Student: An arginine sits on a strand of our target, coenzyme PQQ synthesis protein D (PqqD) from Paenibacillaceae, with acidic and hydrophobic side chains nearby. How does a 91-residue minibinder fit that surface?

The target sequence is MSNINCNSVVSRTPGVVTRKEENRKFIVYNPATDEIHLLQPVAHAILKLCEYSCEVDKLASIASEEIPALGCEEGKMAVWKLLERLEQRKLVTISN

The starting binder is QSLLERIRNELKRLVKKYRLDLPPKDPNSAEGKRLLEIQASIIIFMALYNASKRTGGYVIAKSFGEIITEKQIVSIGERILKETIDFIKAN

In silico complex, binder last:
């Protein structure tokens, strides 16, 4: 896995599908890995923003504006951590 | 045949009969957007079904090791089946 930096470009892995379920959970499936994931609402919101390719700095700014839970001072750090976890699960693709 | 298998078989029958596997004619229309959601939901159910057969009835989600029980998979499948039927009736 490449290291994420401010100039990295992030996009949602092609073919990933999602479904909102009860109890504030999202089921996410990646056909390429055949893995099923459960995401909390904030992580799913980040994944949805990755539908279009975007630099990490720009994505963090958009997320802090559009996702109320991330509008705080620590919101951009939370976006970075979430992107790293999504990339580790192969739900987003990072290019440098 | 189990309830899970009956839901799976009925969803497969509906997909084949109504060609729910085909991309929407207009993906930006309300009907087209709903079909895409239905397609994503059916894909997810089939993934849950197939994974549950490998474990004997449950699914271990990769994120944080959470378990999706067979009862939950049945409940999810029943809701997806209803949503699919409602889509067919509306369109």
């Amino acid at each position: 896995m490449s290291n994420i930096n401010c100039n990295s470009v992030v996009s949602r892995t092609p073919g990933v599908v999602t479904r909102k379920e009860e109890n504030r959970k999202f089921i996410v499936y990646n056909p390429a890995t055949d893995e099923i994931h459960l995401l909390q609402p904030v992580a799913h919101a980040i994944l949805k923003l990755c539908e279009y390719s975007c630099e990490v700095d720009k994505l963090a700014s958009i997320a802090s504006e559009e996702i109320p839970a991330l509008g705080c001072e620590e919101g951009k750090m939370a976006v970075w951590k979430l992107l790293e976890r999504l990339e580790q699960r192969k739900l987003v693709t990072i290019s440098n | 045949q189990s309830l899970l298998e009956r839901i799976r078989n009925e969803l497969k029958r509906l997909v084949k009969k109504y060609r729910l596997d085909l991309p929407p004619k207009d993906p930006n229309s309300a009907e087209g957007k709903r079909l895409l959601e239905i397609q994503a939901s059916i894909i997810i159910f089939m993934a849950l079904y197939n994974a549950s057969k490998r474990t004997g009835g449950y699914v271990i989600a990769k994120s944080f090791g959470e378990i999706i029980t067979e009862k939950q998979i049945v409940s999810i499948g029943e809701r997806i089946l209803k949503e699919t039927i409602d889509f067919i009736k509306a369109n």

Tutor: That arginine is the target's R19, and the binder's second and third helices meet it. The binder's strands and an adjoining loop lie along target residues E35 to L38. Every structure and binding outcome here is computed, not measured.

Student: The first round pairs A51K with R79K. Binder A51, in helix 2, grazes target I36. R79, in helix 3, forms salt bridges with target E21 and E22 but sits near R19's positive charge. How does the variant compare with the start?

Tutor: Its predicted binding falls short. K51 gains a salt bridge and a hydrogen bond to target D34, while K79 keeps its bridges and avoids R19. Binder A47 loses target I36, but neither mutation can yet be blamed.

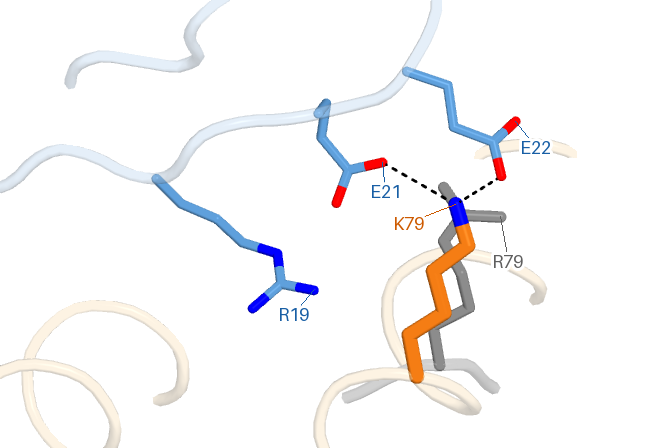
R79K beside target R19, E21 and E22, with the old side chain gray, the new one orange and target residues blue. The close-ups each come from a single predicted structure, whose polar contacts are dashed; the description keeps to bonds found in a majority of the models.

Student: Do R79I and E83D together damage binding? R79 pairs with those glutamates, and E83, also in helix 3, with target R19.

Tutor: They do; predicted binding suffers badly. I79 only brushes R19, and the shorter D83 makes no lasting contact. Losing the salt bridges at both positions is the likely cause.

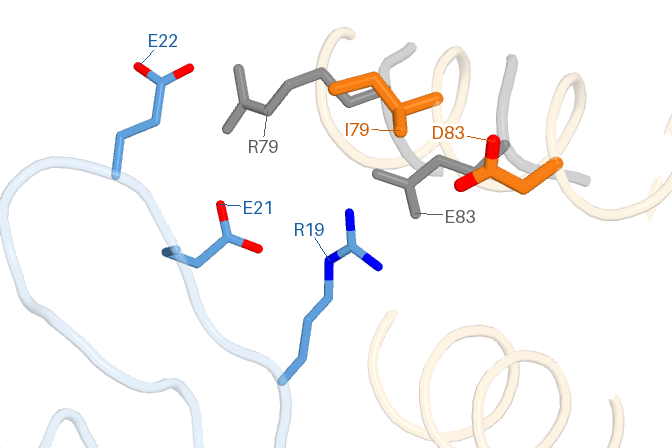
R79I and E83D with target R19, E21 and E22.

Student: A51K alone, replacing the alanine that grazes target I36: keep or toss?

Tutor: Toss; predicted binding worsens. K51 lies against target D34 and I36, forming a salt bridge with D34 and a hydrogen bond to its backbone. Binder A61 gains I36 as A47 loses it, and K62 pairs with target E35. These contacts don't explain the decline.

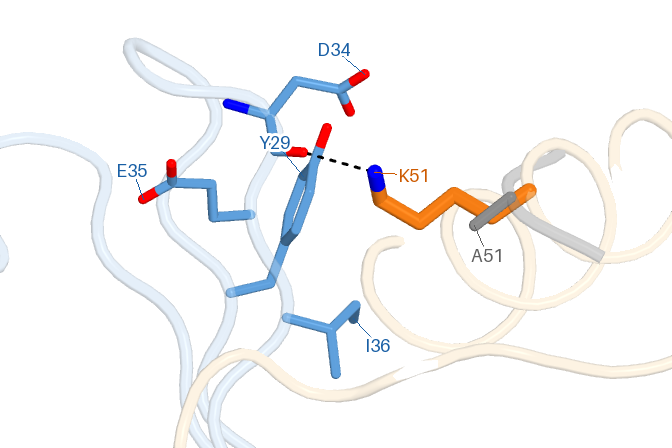
A51K with target Y29, D34, E35 and I36.

Student: How does K62A with R79K compare? K62, in the loop, touches target E35 and H37 and shares a backbone hydrogen bond with I36. R79 bridges to E21 and E22.

Tutor: It is predicted to outperform the start, and becomes the current lead. A62 gives up H37 but keeps E35 and the backbone bond, which needs no long side chain. K79 holds both glutamates without crowding R19, and binder F64 meets target R85. Either mutation could be responsible.

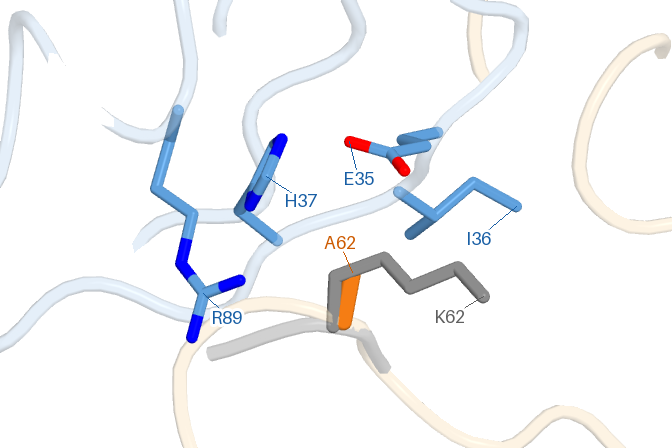
K62A with target E35, I36, H37 and R89.

Student: Does I76Y hurt binding? This helix 3 isoleucine rests against target E21.

Tutor: Yes, severely, in the prediction. Y76 touches both E21 and R19, and binder K79 ends up near R19's charge. The bulky ring may disturb the arrangement of these charged side chains.

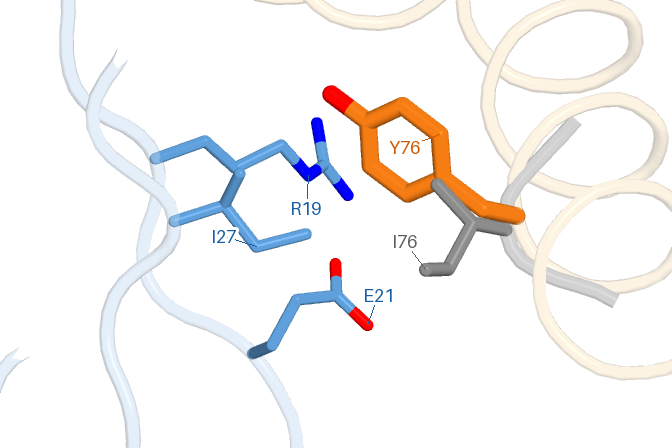
I76Y with target R19, E21 and I27.

Student: Keep or toss A47E with E66Y? A47, in helix 2, touches target Y29 and I36. E66, in strand 2, lies against L38 and forms a salt bridge with K25.

Tutor: Toss; modelled binding is far worse. E47 still touches Y29 and I36 but brings a negative charge near target D34. Y66 keeps L38 and loses K25. Both changes look electrostatically costly.

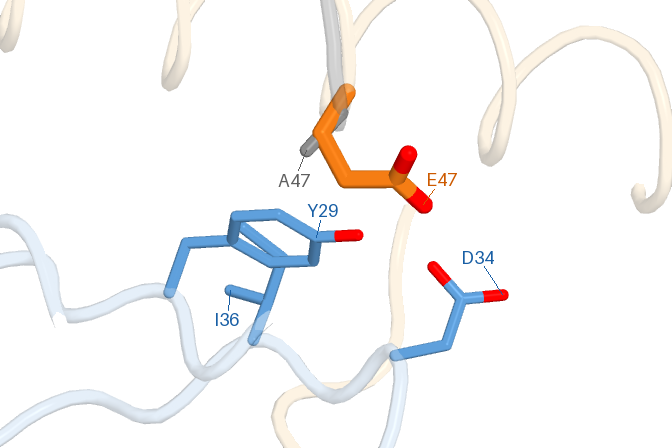
A47E with target Y29, D34 and I36.

Student: How does L48K with A62K measure up to the current lead? L48, in helix 2, contacts target I36, and A62 has its E35 contact and backbone bond to I36.

Tutor: It is predicted to fall far short, and its placement on the target is too uncertain to read contacts from. The starting binder docks with K62, so I suspect the charge replacing hydrophobic L48, though this round doesn't isolate it.

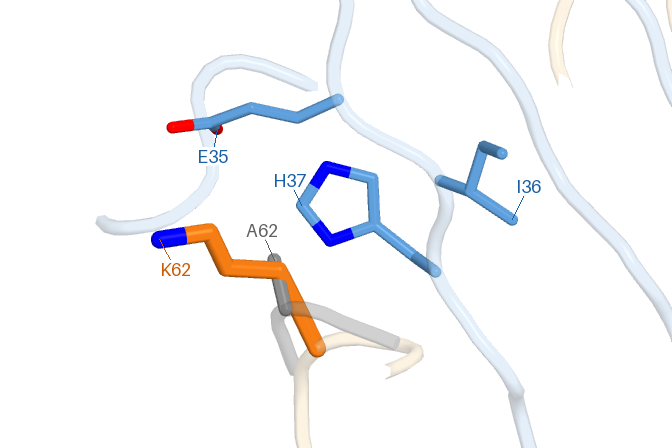
A62K with target E35, I36 and H37.

Student: Is E66Y harmful alone, replacing the glutamate that meets target K25 and L38?

Tutor: It is; predicted binding suffers. Tyrosine retains L38 but cannot form the salt bridge, which may account for it. The drop is smaller than with A47E included, suggesting that mutation adds its own penalty.

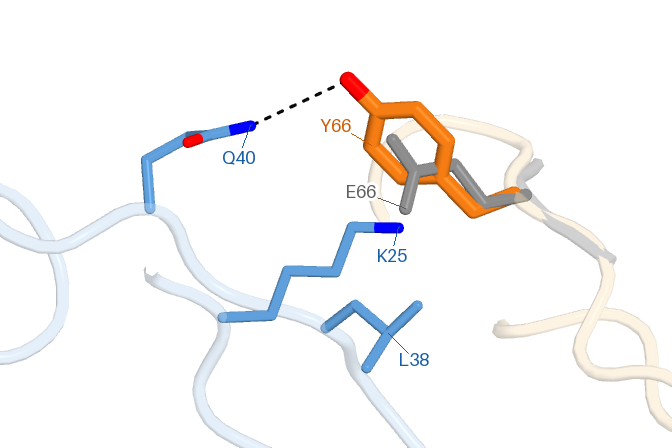
E66Y with target K25, L38 and Q40.

Student: I44L with V59I: keep or toss? I44, in helix 2, nestles among target V17, T18, R19 and I27. V59, in strand 1, just reaches I36.

Tutor: Toss; computed binding worsens sharply. I59 sits more firmly against I36, but L44 retains only I27. Isoleucine's branching near the backbone may fit this spot in a way leucine's cannot, although V59I could contribute too.

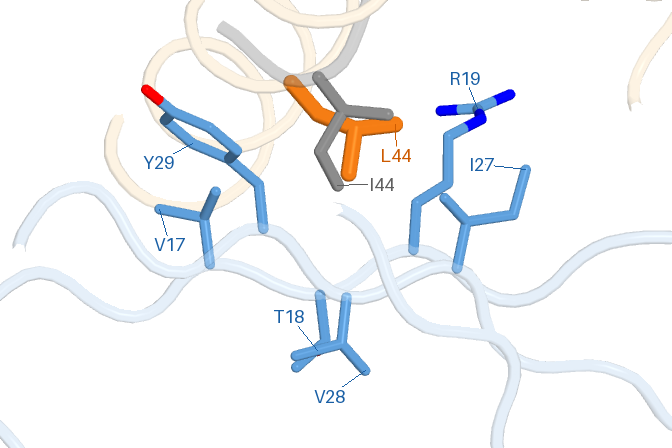
I44L with target V17, T18, R19, I27, V28 and Y29.

Student: Where does S41Q with A47Y stand against the current lead? In helix 2, S41 hydrogen-bonds to target R19, and A47 touches Y29 and I36.

Tutor: Far below it in predicted affinity. Q41 keeps the R19 bond and adds one to T18's backbone, while Y47 extends to D34. But binder I43 loses target V17, I44 loses I27, and R54 loses its bridge to D34. The larger side chains may prop the helix away.

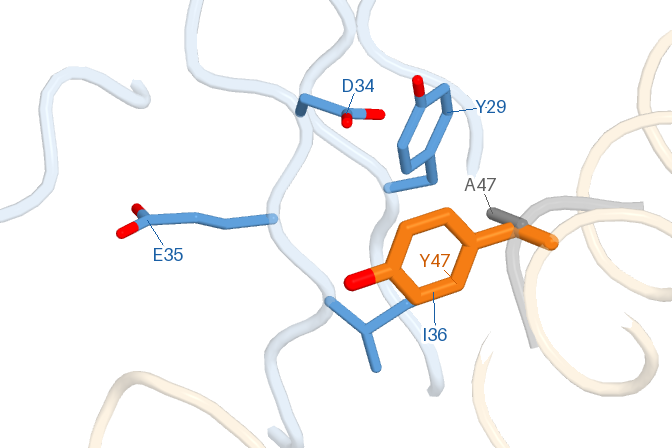
A47Y with target Y29, D34, E35 and I36.

Student: Do R54H and I80Q impair binding? R54, in helix 2, pairs with target D34, and I80, in helix 3, leans on R19.

Tutor: They do, heavily, by prediction, and no reliable bound arrangement emerges. Histidine is shorter than arginine and mostly neutral, and glutamine makes a hydrophobic contact polar. Either could be costly.

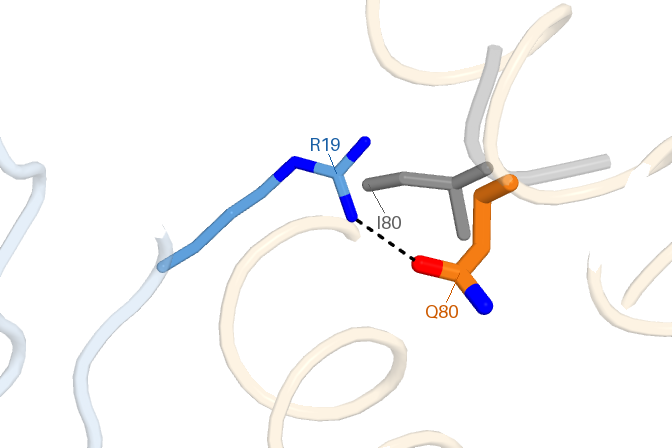
I80Q with target R19.

Student: Keep or toss A51K on the current lead, where A51 still only skims target I36?

Tutor: Keep; predicted binding improves, so the current lead now includes it. K51 makes the same D34 and I36 contacts as before, and binder S63 exchanges a backbone hydrogen bond with target R89 for one involving side-chain atoms. This variant differs from the first round's only by K62A. Perhaps lysines at 51 and 62 interfere with each other near target D34 and E35, though the contacts don't establish that.

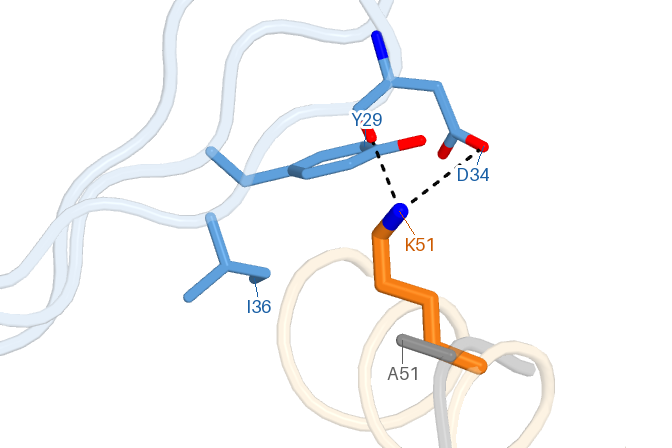
A51K with target Y29, D34 and I36.

Student: How does S41E compare, replacing the serine that hydrogen-bonds to target R19?

Tutor: Its predicted affinity falls short of the current lead's. E41 forms a salt bridge with R19, and binder E66 one with K25. However, I44 loses target I27, and K79 loses E21 and approaches R19. A longer side chain at 41 seems to unsettle its neighbors, even with a complementary charge.

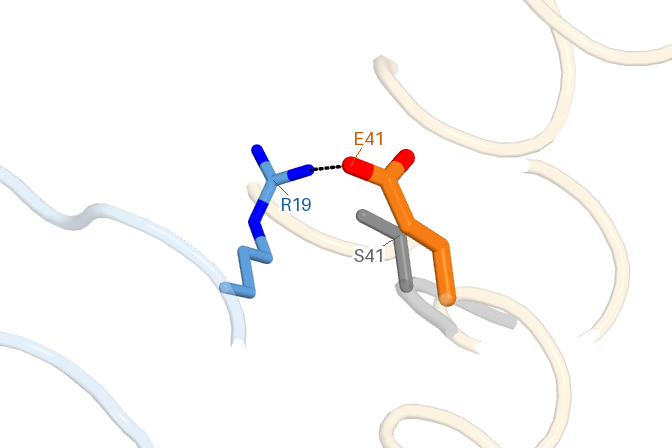
S41E with target R19.

Student: Does F64D damage binding? This loop phenylalanine has only a glancing contact with target R89.

Tutor: It doesn't; predicted binding is about the same, and the current lead stays. D64 finds no stable partner, binder S63 loses its hydrogen bond to R89, and E66 pairs with K25. Position 64 appears peripheral.

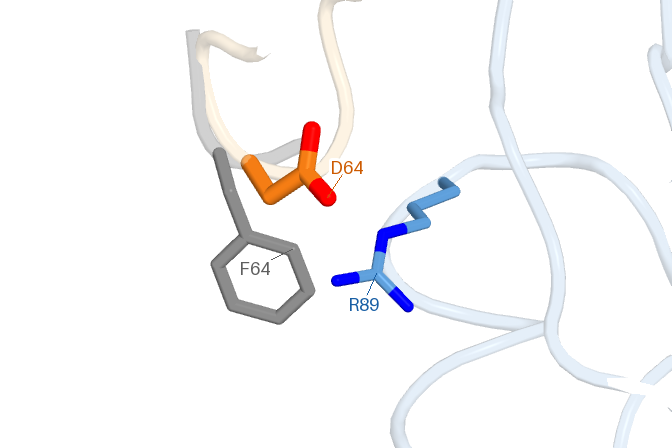
F64D with target R89.

Student: S41R with I80L, where both original residues contact target R19: keep or toss?

Tutor: Toss; predicted binding is much worse. R41 puts a positive charge against R19, and L80 no longer holds contact with the target. The bridges from binder E83 to R19 and K79 to E21 also vanish. Repulsion and poorer fit may both contribute.

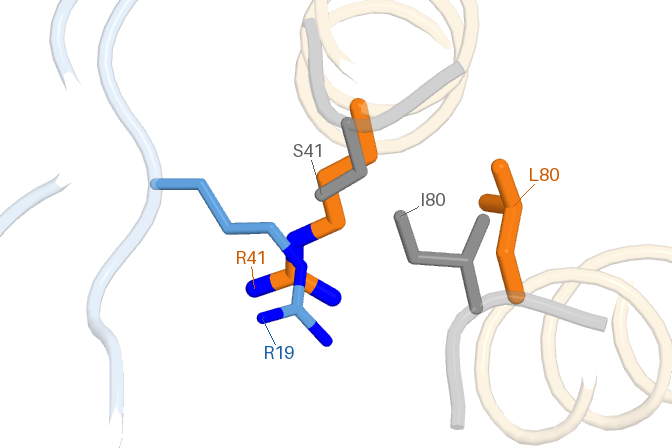
S41R and I80L with target R19.

Student: How does K79R compare with the current lead? K79 bridges to target E21 and E22.

Tutor: It matches it closely in predicted affinity, so K79 stays. R79 makes the same bridges, and its nearness to R19 apparently costs little. That hints that K62A drives the earlier gain with R79K, though the background now differs.

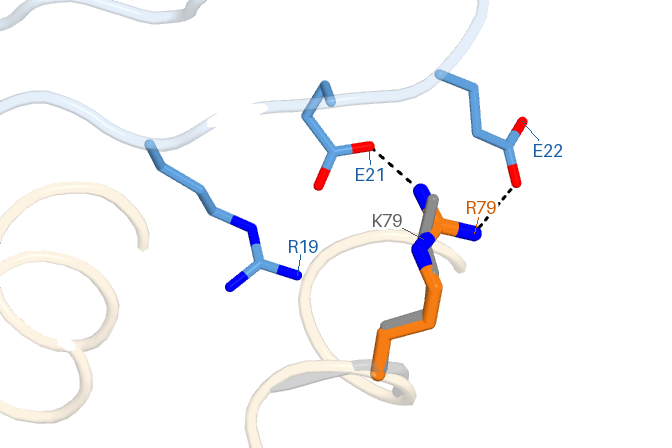
K79R with target R19, E21 and E22.

Student: Which design is best overall?

Tutor: The current lead, carrying A51K, K62A and R79K. It is predicted to bind far better than the start, with a confidently modelled interface.

Its sequence is QSLLERIRNELKRLVKKYRLDLPPKDPNSAEGKRLLEIQASIIIFMALYNKSKRTGGYVIAASFGEIITEKQIVSIGEKILKETIDFIKAN

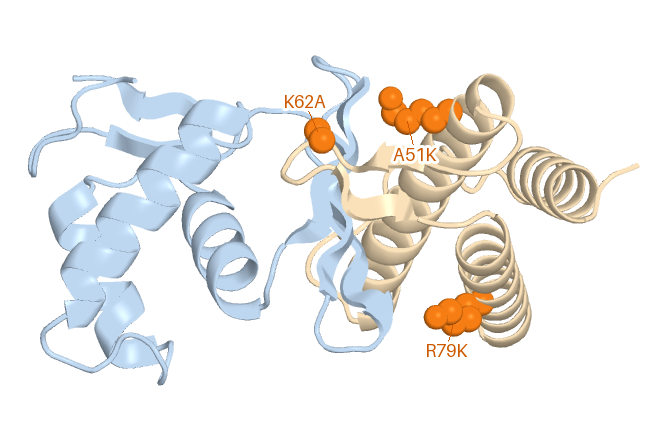
The whole final complex, with the target pale blue, the binder pale orange and side chains that differ from the start as orange spheres.

Student: So what does this target want from a binder?

Tutor: The predictions favor a close hydrophobic fit bordered by complementary charges. Binder A40, I43, I44, A47 and L48 cover the target's V17, I27, Y29 and I36, while A61 and I68 meet L38. Around target R19, they favor small, polar S41, isoleucines at 76 and 80, and glutamate at 83. Either lysine or arginine at 79 suits target E21 and E22. Target D34 pairs with R54 and K51, the latter helping only with alanine at 62, whose backbone bonds to I36. Glutamate is preferred to tyrosine at 66, while 64 looks tolerant.

They disfavor longer side chains at 41 and tyrosine at 76. With less certainty, since these mutations come in pairs, they also warn against bulk or charge at 47, charge at 48, removing the salt bridges at 54, 79 and 83, and even swapping isoleucine for leucine at 44 or 80.